# Mutating an antibody Fv against a protein adenylyltransferase

The target was a protein adenylyltransferase from Methanomicrobiales, possibly a single domain of it.

Target sequence: MVSIAVTTIIRKGRGGEDLRRLEEHLTILRESFGVRRIGIFGSVARGEETPASDIDILVEFARGRATFQNFMSLIAYLEDLFGRKVDVVTTGGIDPYLRPYTLREVIWCEA

Starting Fv, each chain numbered sequentially: VH: QVQLQESGPGLVAPSQSLSITCTVSGFSLTSYSVNWVRQPPGKGLEWLGMIRVSGNTIYNSALKSRLSISKDNSKSQVFLKMNSLHTDDTARYYCARLSPFSPAYWGQGTTLTVSS VL: DIVLTQSPASLSASVGETVTITCRASGNVNILLAWYQQKQGKSPQLLVYSASKLADGVPSRFSGSGSGTQYSLKINSLQPEDFGSYYCQHLFMFPWTFGGGTKLEIK

In silico complex, binder last:
């Protein structure tokens, strides 16, 4: 569980700008791509990103929306939004060995 | 200033292969995807595919078996290859930087004629 | 695939008239829609993106509108330079298809 104070610190850094940008698009993400939840994990969430770092995105799709076409379209949308490579993982697709670590570090966009 | 410019062979015989180069300036291929679009004479526009910043590609399914898009980030070049050409592939070919929420930029296009 | 149907396919109008071109999508494209003008022998030129945002340098007599599956391009007070072909394109789900085009001719 990430405290409010830790979340506030992360939101002020480079990862905070990435997260804010993602939050600005939540309406399209929910309504058009069927996103139930979306968040940032990995180096960006840990405050370790560089300008060249990929952005690791964790997504939960609404029922029936985890299709190949929807997934590929979402990746392209996010890459255009961030202007750099984006790696998208679904909640059901997390590597089992990494799942507890990923879920612990993810910073979800606020609804 | 964003610019894209296509360069291709002009005339190719049926059954041979097409190779077109798109040279870009004013932006980095590590930050923006590039799209290919064609337009047969007197007809509408047809999206062919995209190469993402990652280098991964998406193709128009009708042409997927014959298309290959690649790039060289350091040279600011994107490449379109198409195999097994037939006369229906005669068209003007464009590369374009397209975006769902920002301006689009198009090259001038290069004409391909497929004829024996 | 999302199919875009433009109406009308061709249109004759006089300078000074107001015209509207429509683009109907076979599925929701969520304002991720662009309009292009293409003059004979030239590449497409962007007029509108995100359904309603005017591209730089485009005269204010052009306007885009719509949501969901229904979109329109309106040209107020046609000028001689406005005659040509117009295309819509969606940029939502792949493939990023174009409409069939509308040819705007001088009456």
């Amino acid at each position: 569980m990430v405290s409010i104070a830790v979340t506030t610190i992360i939101r002020k850094g480079r990862g905070g700008e990435d997260l804010r940008r993602l939050e600005e698009h939540l309406t399209i993400l929910r309504e058009s791509f069927g996103v139930r939840r979306i968040g940032i994990f990995g180096s960006v969430a840990r405050g370790e990103e560089t300008p060249a770092s990929d952005i690791d995105i964790l997504v939960e799709f609404a029922r029936g929306r985890a299709t190949f076409q929807n997934f590929m379209s979402l990746i392209a949308y996010l890459e255009d939004l961030f202007g750099r490579k984006v790696d998208v993982v679904t909640t059901g697709g997390i590597d089992p060995y990494l799942r507890p670590y990923t879920l612990r570090e993810v910073i979800w966009c606020e609804a | 200033q964003v610019q894209l410019q296509e360069s291709g062979p002009g005339l190719v015989a049926p059954s041979q292969s097409l190779s077109i180069t798109c040279t870009v300036s004013g932006f980095s291929l590590t930050s923006y995807s590039v799209n290919w679009v064609r337009q047969p004479p007197g007809k509408g526009l047809e999206w062919l595919g995209m190469i993402r910043v990652s280098g991964n590609t998406i193709y128009n399914s009708a042409l997927k078996s014959r298309l290959s898009i690649s790039k060289d980030n350091s040279k600011s070049q994107v490449f379109l290859k198409m195999n097994s050409l037939h006369t229906d592939d005669t068209a003007r070919y464009y590369c374009a930087r397209l975006s769902p929420f920002s301006p689009a930029y198009w090259g001038q296009g290069t004409t391909l004629t497929v004829s024996s | 695939d999302i199919v875009l149907t433009q109406s009308p396919a061709s249109l004759s109008a006089s300078v000074g008239e107001t015209v509207t071109i429509t683009c109907r999508a076979s599925g929701n494209v969520n304002i991720l829609l662009a309009w292009y003008q293409q003059k004979q022998g030239k590449s497409p030129q962007l007029l509108v993106y995100s359904a309603s945002k005017l591209a730089d340098g485009v005269p204010s007599r052009f306007s885009g509108s719509g949501s969901g599956t229904q979109y329109s391009l309106k040209i107020n007070s046609l000028q001689p330079e406005d005659f040509g072909s117009y295309y819509c394109q969606h940029l939502f789900m792949f493939p990023w298809t174009f409409g069939g085009g509308t040819k705007l001719e001088i009456k």

All structures and binding outcomes here were computed, and none were measured.

## Variant 1: VH F101→M

VH F101→M was predicted to be strongly affinity-enhancing. In CDR-H3, phenylalanine had rested against target H25, Y77, D80 and L81. Methionine gave up H25, kept the rest and added a backbone hydrogen bond to D80. VH S102 also hydrogen-bonded to D80, while VL N30 reached target I28 and VL W96 reached target A76. A flexible chain probably let the loop settle better than a rigid ring had. This became the reference.

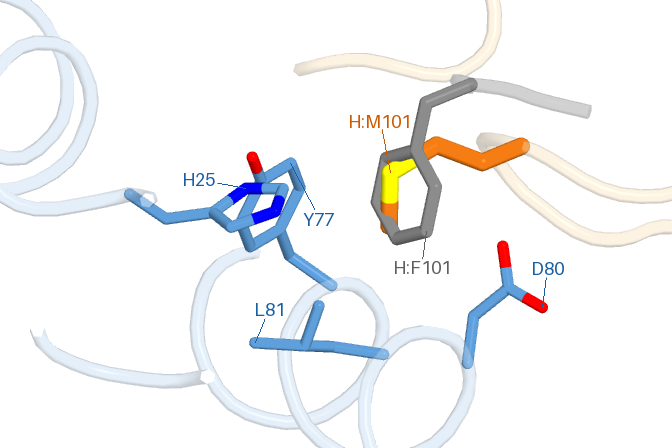
VH F101→M beside target H25, Y77, D80 and L81, with the old side chain gray, the new one orange and target residues blue. In every panel, a dashed line is a polar contact in that particular model; a bond that most other predictions lack is treated as absent in the text.

## Variant 2: VH M101→Y and VL N30→Y

With VH M101→Y and VL N30→Y, predicted binding went sharply downward. The complex could not be modelled reliably. Methionine had fitted against target Y77, D80 and L81, and the CDR-L1 asparagine had touched target I28 and hydrogen-bonded to S32. Either bulky tyrosine could have crowded its site.

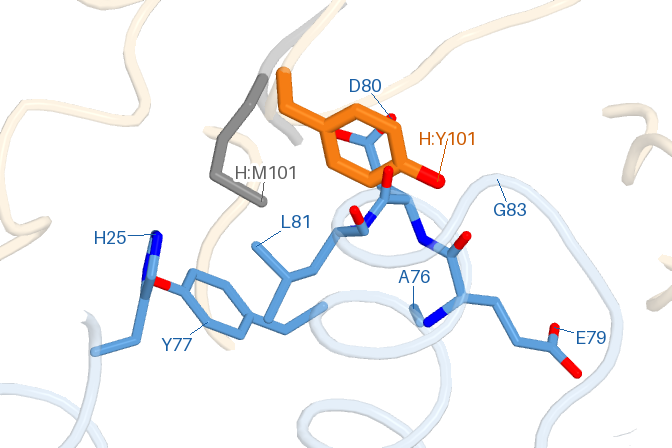
VH M101→Y overlaid on the reference pose, near target H25, Y77, D80 and L81.

## Variant 3: VL M93→T and VL F94→V

Together, VL M93→T and F94→V were a large predicted loss for binding. In CDR-L3, M93 had lain against target F33, N70 and S73. F94 had covered target M72, S73 and A76, with backbone hydrogen bonds to Q69 and S73. No dependable pose emerged, perhaps because the short, branched replacements left that surface uncovered.

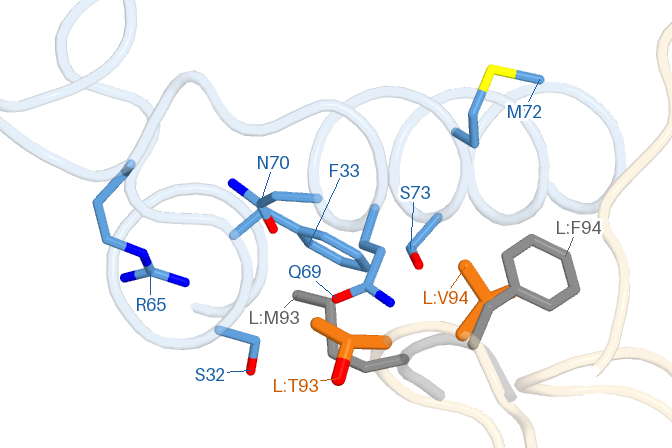
VL M93→T and F94→V with target F33, Q69, N70, M72 and S73.

## Variant 4: VH P100→S and VH S102→Y

Computed against the reference, VH P100→S with S102→Y came out strongly negative for binding. The docking became uncertain. Proline had sat against target Y77 and D80, and serine had hydrogen-bonded to D80 through both backbone and side chain. Removing proline may have loosened CDR-H3, and tyrosine could hardly put its hydroxyl where serine's had been.

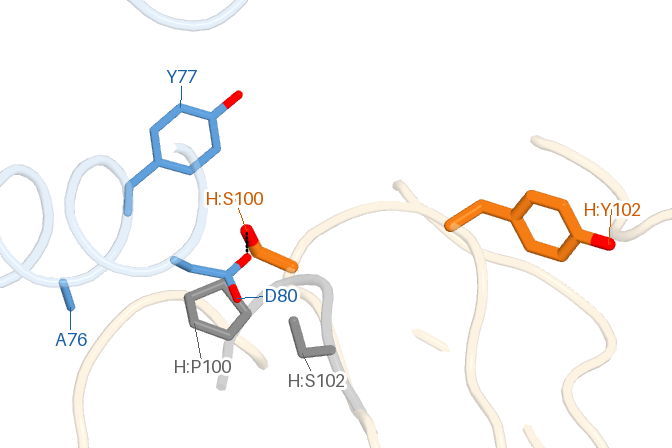
VH P100→S and S102→Y near target A76, Y77 and D80.

## Variant 5: VL F94→L

So here's the deal with VL F94→L: it was predicted to bind much worse. This mutation alone left the model without a convincing pose. Leucine is hydrophobic too, so the helical patch at target M72, S73 and A76 seemed to need something more specific, probably phenylalanine's broad, flat shape.

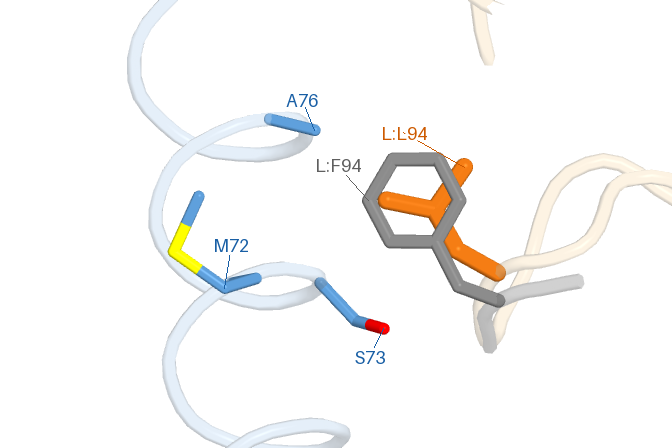
VL F94→L beside target M72, S73 and A76.

## Variant 6: VH N56→W and VH P100→H

The predicted verdict on VH N56→W with P100→H was severely detrimental. N56 in CDR-H2 had only grazed target M72, whereas P100 had nestled against target Y77 and D80. There was no trustworthy complex to inspect. Proline's loss was again a suspect, although the large tryptophan could also have been responsible.

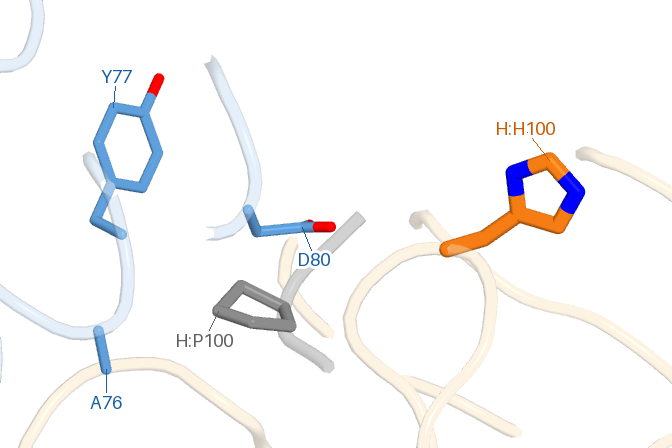
VH P100→H superimposed on the reference pose, near target A76, Y77 and D80.

## Variant 7: VH R52→M and VH V53→I

VH R52→M with V53→I was predicted to enhance affinity. In CDR-H2, methionine retained arginine's contacts with target M72 and I75 but gave up its salt bridge to E79. Valine had touched target K85, and the longer isoleucine reached E79 and R84 as well.

An uncharged chain may have suited the greasy M72/I75 patch, and exposed salt bridges often contribute little because water competes for both charges. Neither mutation was tested alone, and the pair became the reference.

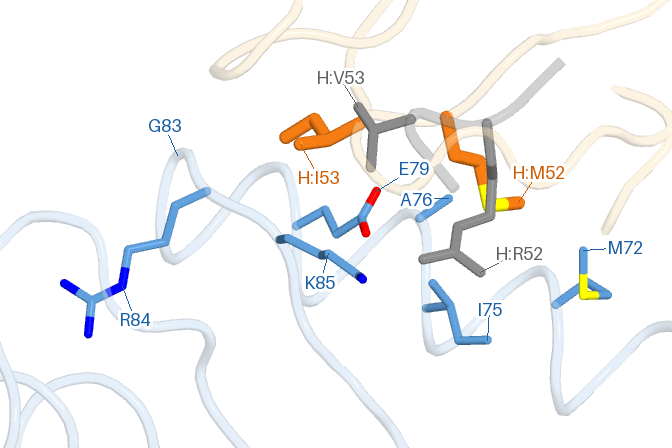
VH R52→M and V53→I with target M72, I75, E79, R84 and K85.

## Variant 8: VH N56→R and VH S99→E

For VH N56→R with S99→E, the direction of predicted binding was upward. Arginine lay against target M72, which asparagine had only brushed. Glutamate kept serine's contact with target D80 but brought like charges close together. VH I58 gained target F68 and VH P100 gained target A76, while VH I53 lost target R84 and VH S54 lost target K85.

Broader packing along the helix may have outweighed any repulsion, though credit could not be divided. Both mutations were carried into the new reference.

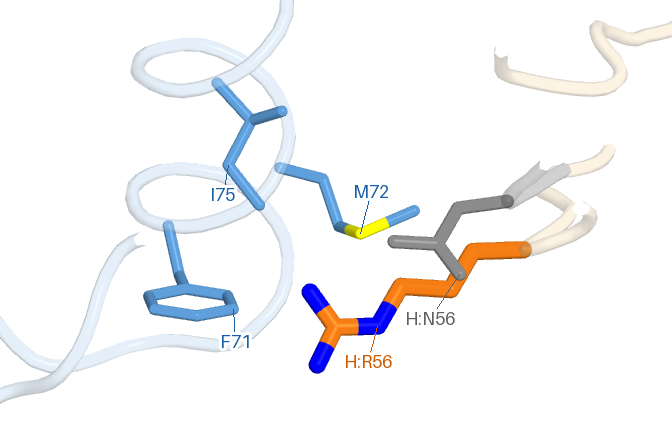
VH N56→R beside target F71, M72 and I75.

## Variant 9: VH E99→R

VH E99→R was roughly binding-neutral in the prediction. Arginine still touched target D80 and removed the like-charge pairing, but formed no salt bridge. Charge apparently mattered little at this CDR-H3 position, and the reference kept glutamate.

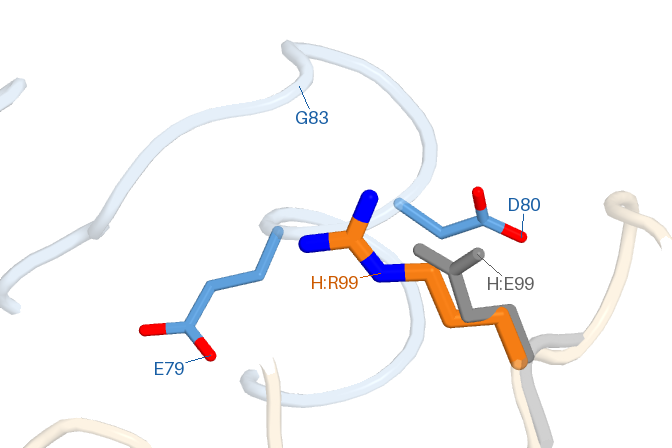
VH E99→R near target E79, D80 and G83.

## Variant 10: VH S33→V and VL L32→W

Relative to the reference, the computed outcome of VH S33→V with VL L32→W was heavily negative for binding. No reliable pose remained. The CDR-H1 serine had skimmed target E79, and the CDR-L1 leucine had leaned on target Y77. Tryptophan may have been too large there, or valine may have fitted poorly beside the acid.

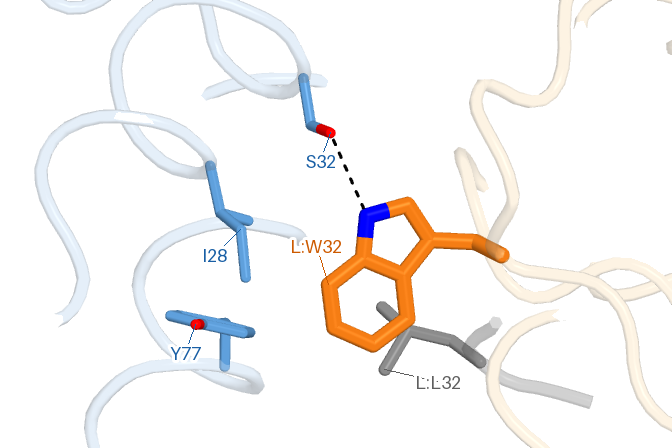
VL L32→W with target I28, S32 and Y77.

## Variant 11: VL M93→Q

As for VL M93→Q, it was expected to bind about as well as the reference. Glutamine lost methionine's contacts with target F33 and S73, but stayed against N70 and hydrogen-bonded to it. This looked like an even trade of packing for polar bonding between chains of similar length. Methionine stayed.

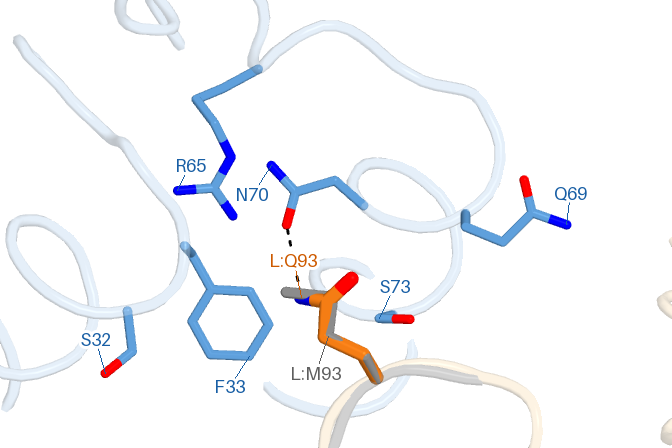
VL M93→Q beside target F33, N70 and S73.

## Variant 12: VH M52→F and VL F94→Y

VH M52→F with VL F94→Y was judged highly detrimental to predicted binding. The model found no credible docking. Both original residues had pressed on target M72 and A76, with VH M52 also covering I75. A rigid ring at VH 52 or an extra hydroxyl at VL 94 could have overfilled this shared patch.

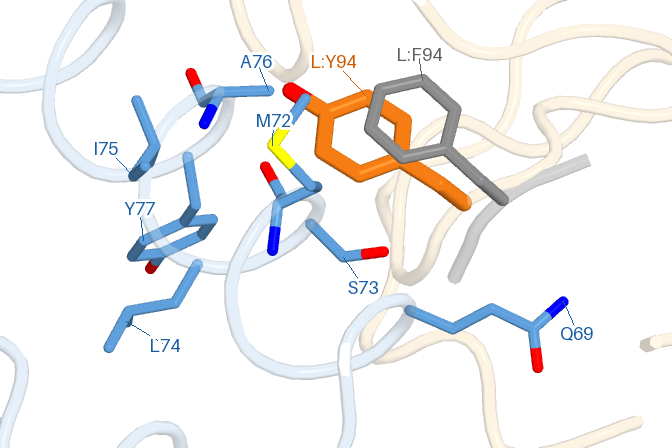
VL F94→Y laid onto the reference pose, near target Q69, M72, S73 and A76.

## Variant 13: VL F92→L and VL F94→W

VL F92→L with F94→W came out as affinity-reducing in the model. Leucine kept phenylalanine's contacts with target S32 and F33. Tryptophan preserved the backbone hydrogen bonds to target Q69 and S73 and added a bond to Q69's backbone, but its packing moved from M72 and A76 toward F68 and Q69.

VL L32 gained target I28, while VH I58 lost target F68 and VH P100 lost target A76. The extra bond apparently did not make up for the altered fit, though leucine may have shared the blame.

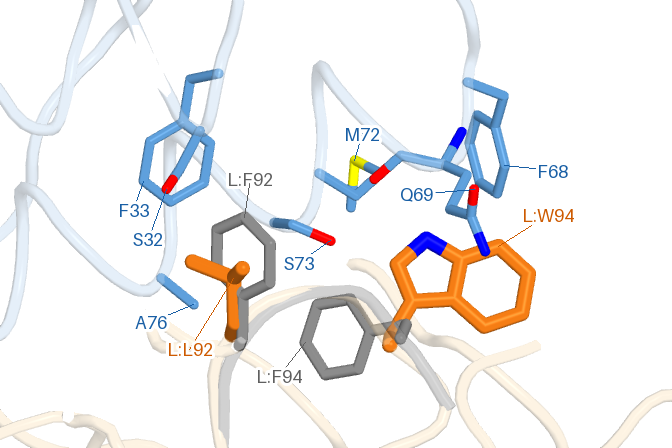
VL F94→W and F92→L with target S32, F33, F68, Q69, M72, S73 and A76.

## Variant 14: VH T57→V and VL P95→N

VH T57→V with VL P95→N sent predicted binding steeply down. The pose was no longer dependable. Threonine had only brushed target F68 and M72, and proline target Q69, so those contacts did not explain the result. Proline may have been holding CDR-L3 in shape for neighbouring VL F94.

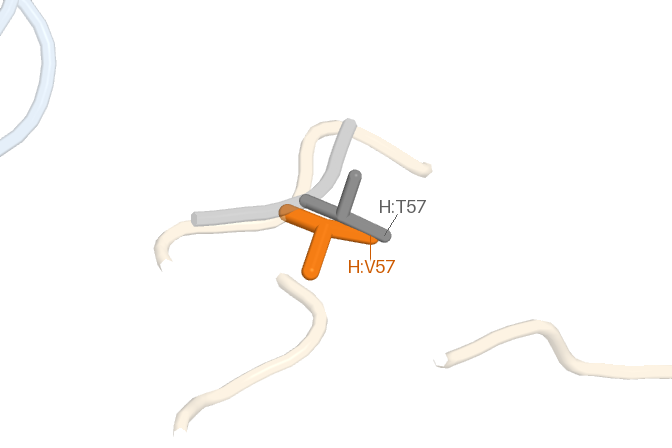
VH T57→V overlaid on the reference pose, with no target residue close enough to draw.

## Variant 15: VL F92→L and VL P95→Y

Pairing VL F92→L with P95→Y gave a major loss for computed binding. Leucine kept target S32 but lost F33, and tyrosine made no lasting contact where proline had grazed target Q69.

The changes reached CDR-H2. VH M52 lost target M72 and VH I58 lost target F68, while VH I53 traded target K85 for G83, R84 and a backbone hydrogen bond to E79. Losing proline may have reshaped CDR-L3 and shifted the whole Fv, but that mutation was not isolated.

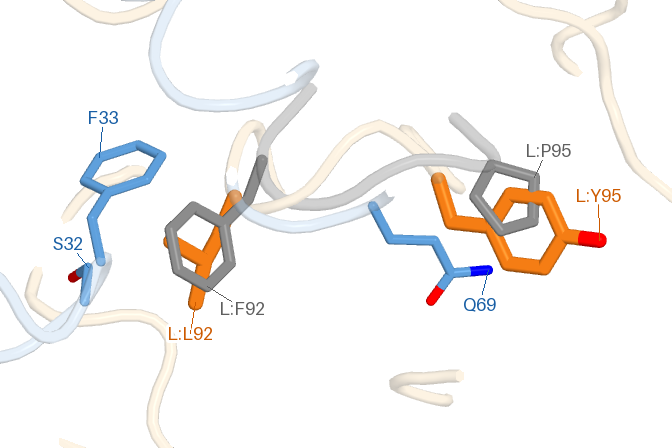
VL F92→L and P95→Y near target S32, F33 and Q69.

## Variant 16: VL N30→D

Compared with the reference, VL N30→D was flat for predicted binding. Aspartate, nearly the same shape as asparagine, kept both the contact with target I28 and the hydrogen bond to S32. The added charge seemed to matter little, and asparagine was retained.

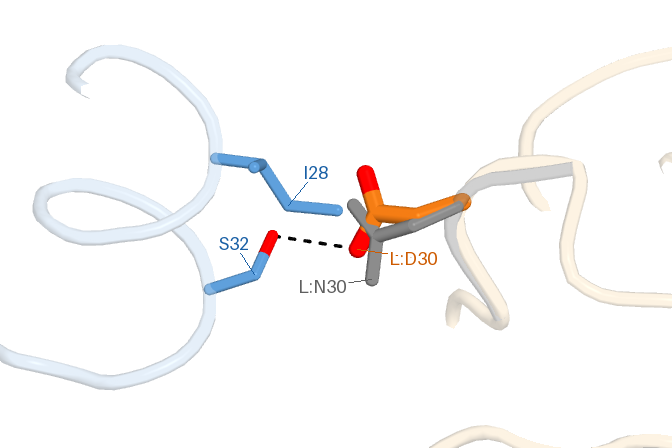
VL N30→D beside target I28 and S32.

## Variant 17: VH S33→D and VL L32→I

The variant with VH S33→D and VL L32→I was expected to bind far more weakly. Its placement on the target was uncertain. Aspartate put a negative charge where serine had skimmed target E79, and isoleucine moved the branch point of the side chain that had met target Y77. Repulsion or poorer fit were both plausible, since these positions only ever changed together.

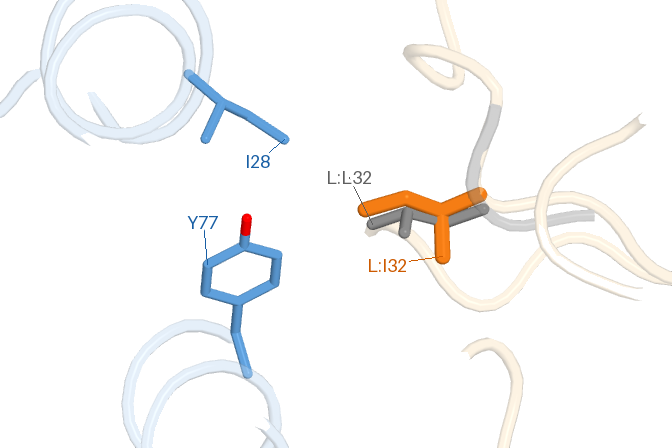
VL L32→I superimposed on the reference pose, near target I28 and Y77.

## Variant 18: VH M101→H

For VH M101→H, the computed verdict was detrimental. Histidine kept target Y77, D80 and the backbone hydrogen bond, and added a side-chain bond to D80, but lost L81. VH P100 came away from target A76 and Y77, and VH E99 from target D80, although VL F92 gained target I28 and Y77. As with phenylalanine, a rigid ring seemed to seat CDR-H3 less well than methionine did.

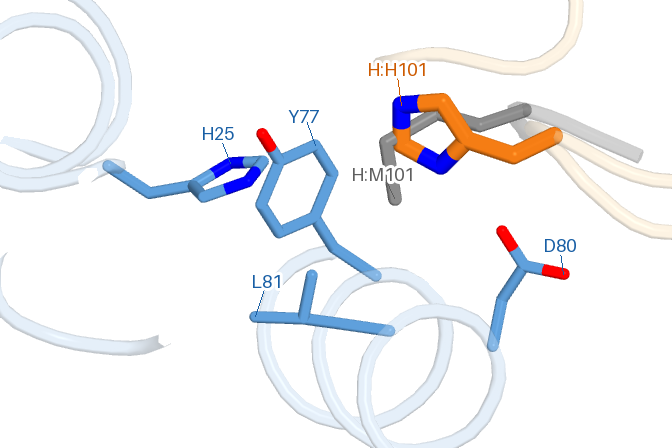
VH M101→H with target H25, Y77, D80 and L81.

## The overall best design

Variant 8 was the best design, predicted to bind far better than the start and with a confidently modelled interface. It carried VH R52→M, V53→I, N56→R, S99→E and F101→M.

Final sequence: VH: QVQLQESGPGLVAPSQSLSITCTVSGFSLTSYSVNWVRQPPGKGLEWLGMIMISGRTIYNSALKSRLSISKDNSKSQVFLKMNSLHTDDTARYYCARLEPMSPAYWGQGTTLTVSS VL: DIVLTQSPASLSASVGETVTITCRASGNVNILLAWYQQKQGKSPQLLVYSASKLADGVPSRFSGSGSGTQYSLKINSLQPEDFGSYYCQHLFMFPWTFGGGTKLEIK

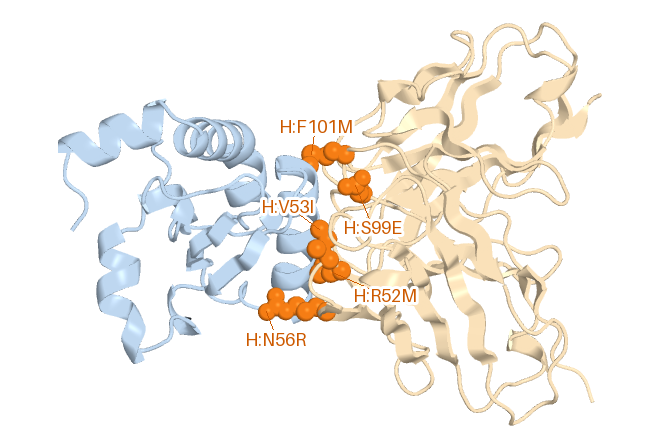
The whole final complex, with the target pale blue, the Fv pale orange and side chains that differ from the start as orange spheres.

## What this target wants from a binder

The predictions favored close, mostly nonpolar packing along the target's helical stretch from F68 to L81. At target Y77, D80 and L81, they preferred flexible methionine at VH 101 over rings, flanked by VH P100 and by a small VH S102 hydrogen-bonding to D80. At target M72, S73 and A76, they favored phenylalanine at VL 94, with its backbone bonded to target Q69 and S73. Leucine there failed on its own, and every pair that replaced F94 also lost ground.

In CDR-H2, the favored combination put VH M52, R56 and I58 over the target's F68/M72/I75 surface, with VH I53 against target K85. VL L32 and F92 covered target Y77 and S32/F33, respectively. There was more freedom at VH 99 (glutamate or arginine), VL 93 (methionine or glutamine) and VL 30 (asparagine or aspartate).

The models argued against replacing VH P100, VL P95, VH S33 or VL L32, or adding bulky aromatics at close contacts, although much of that evidence came from paired mutations. They also gave no reason to chase an extra hydrogen bond at the expense of the surrounding packing.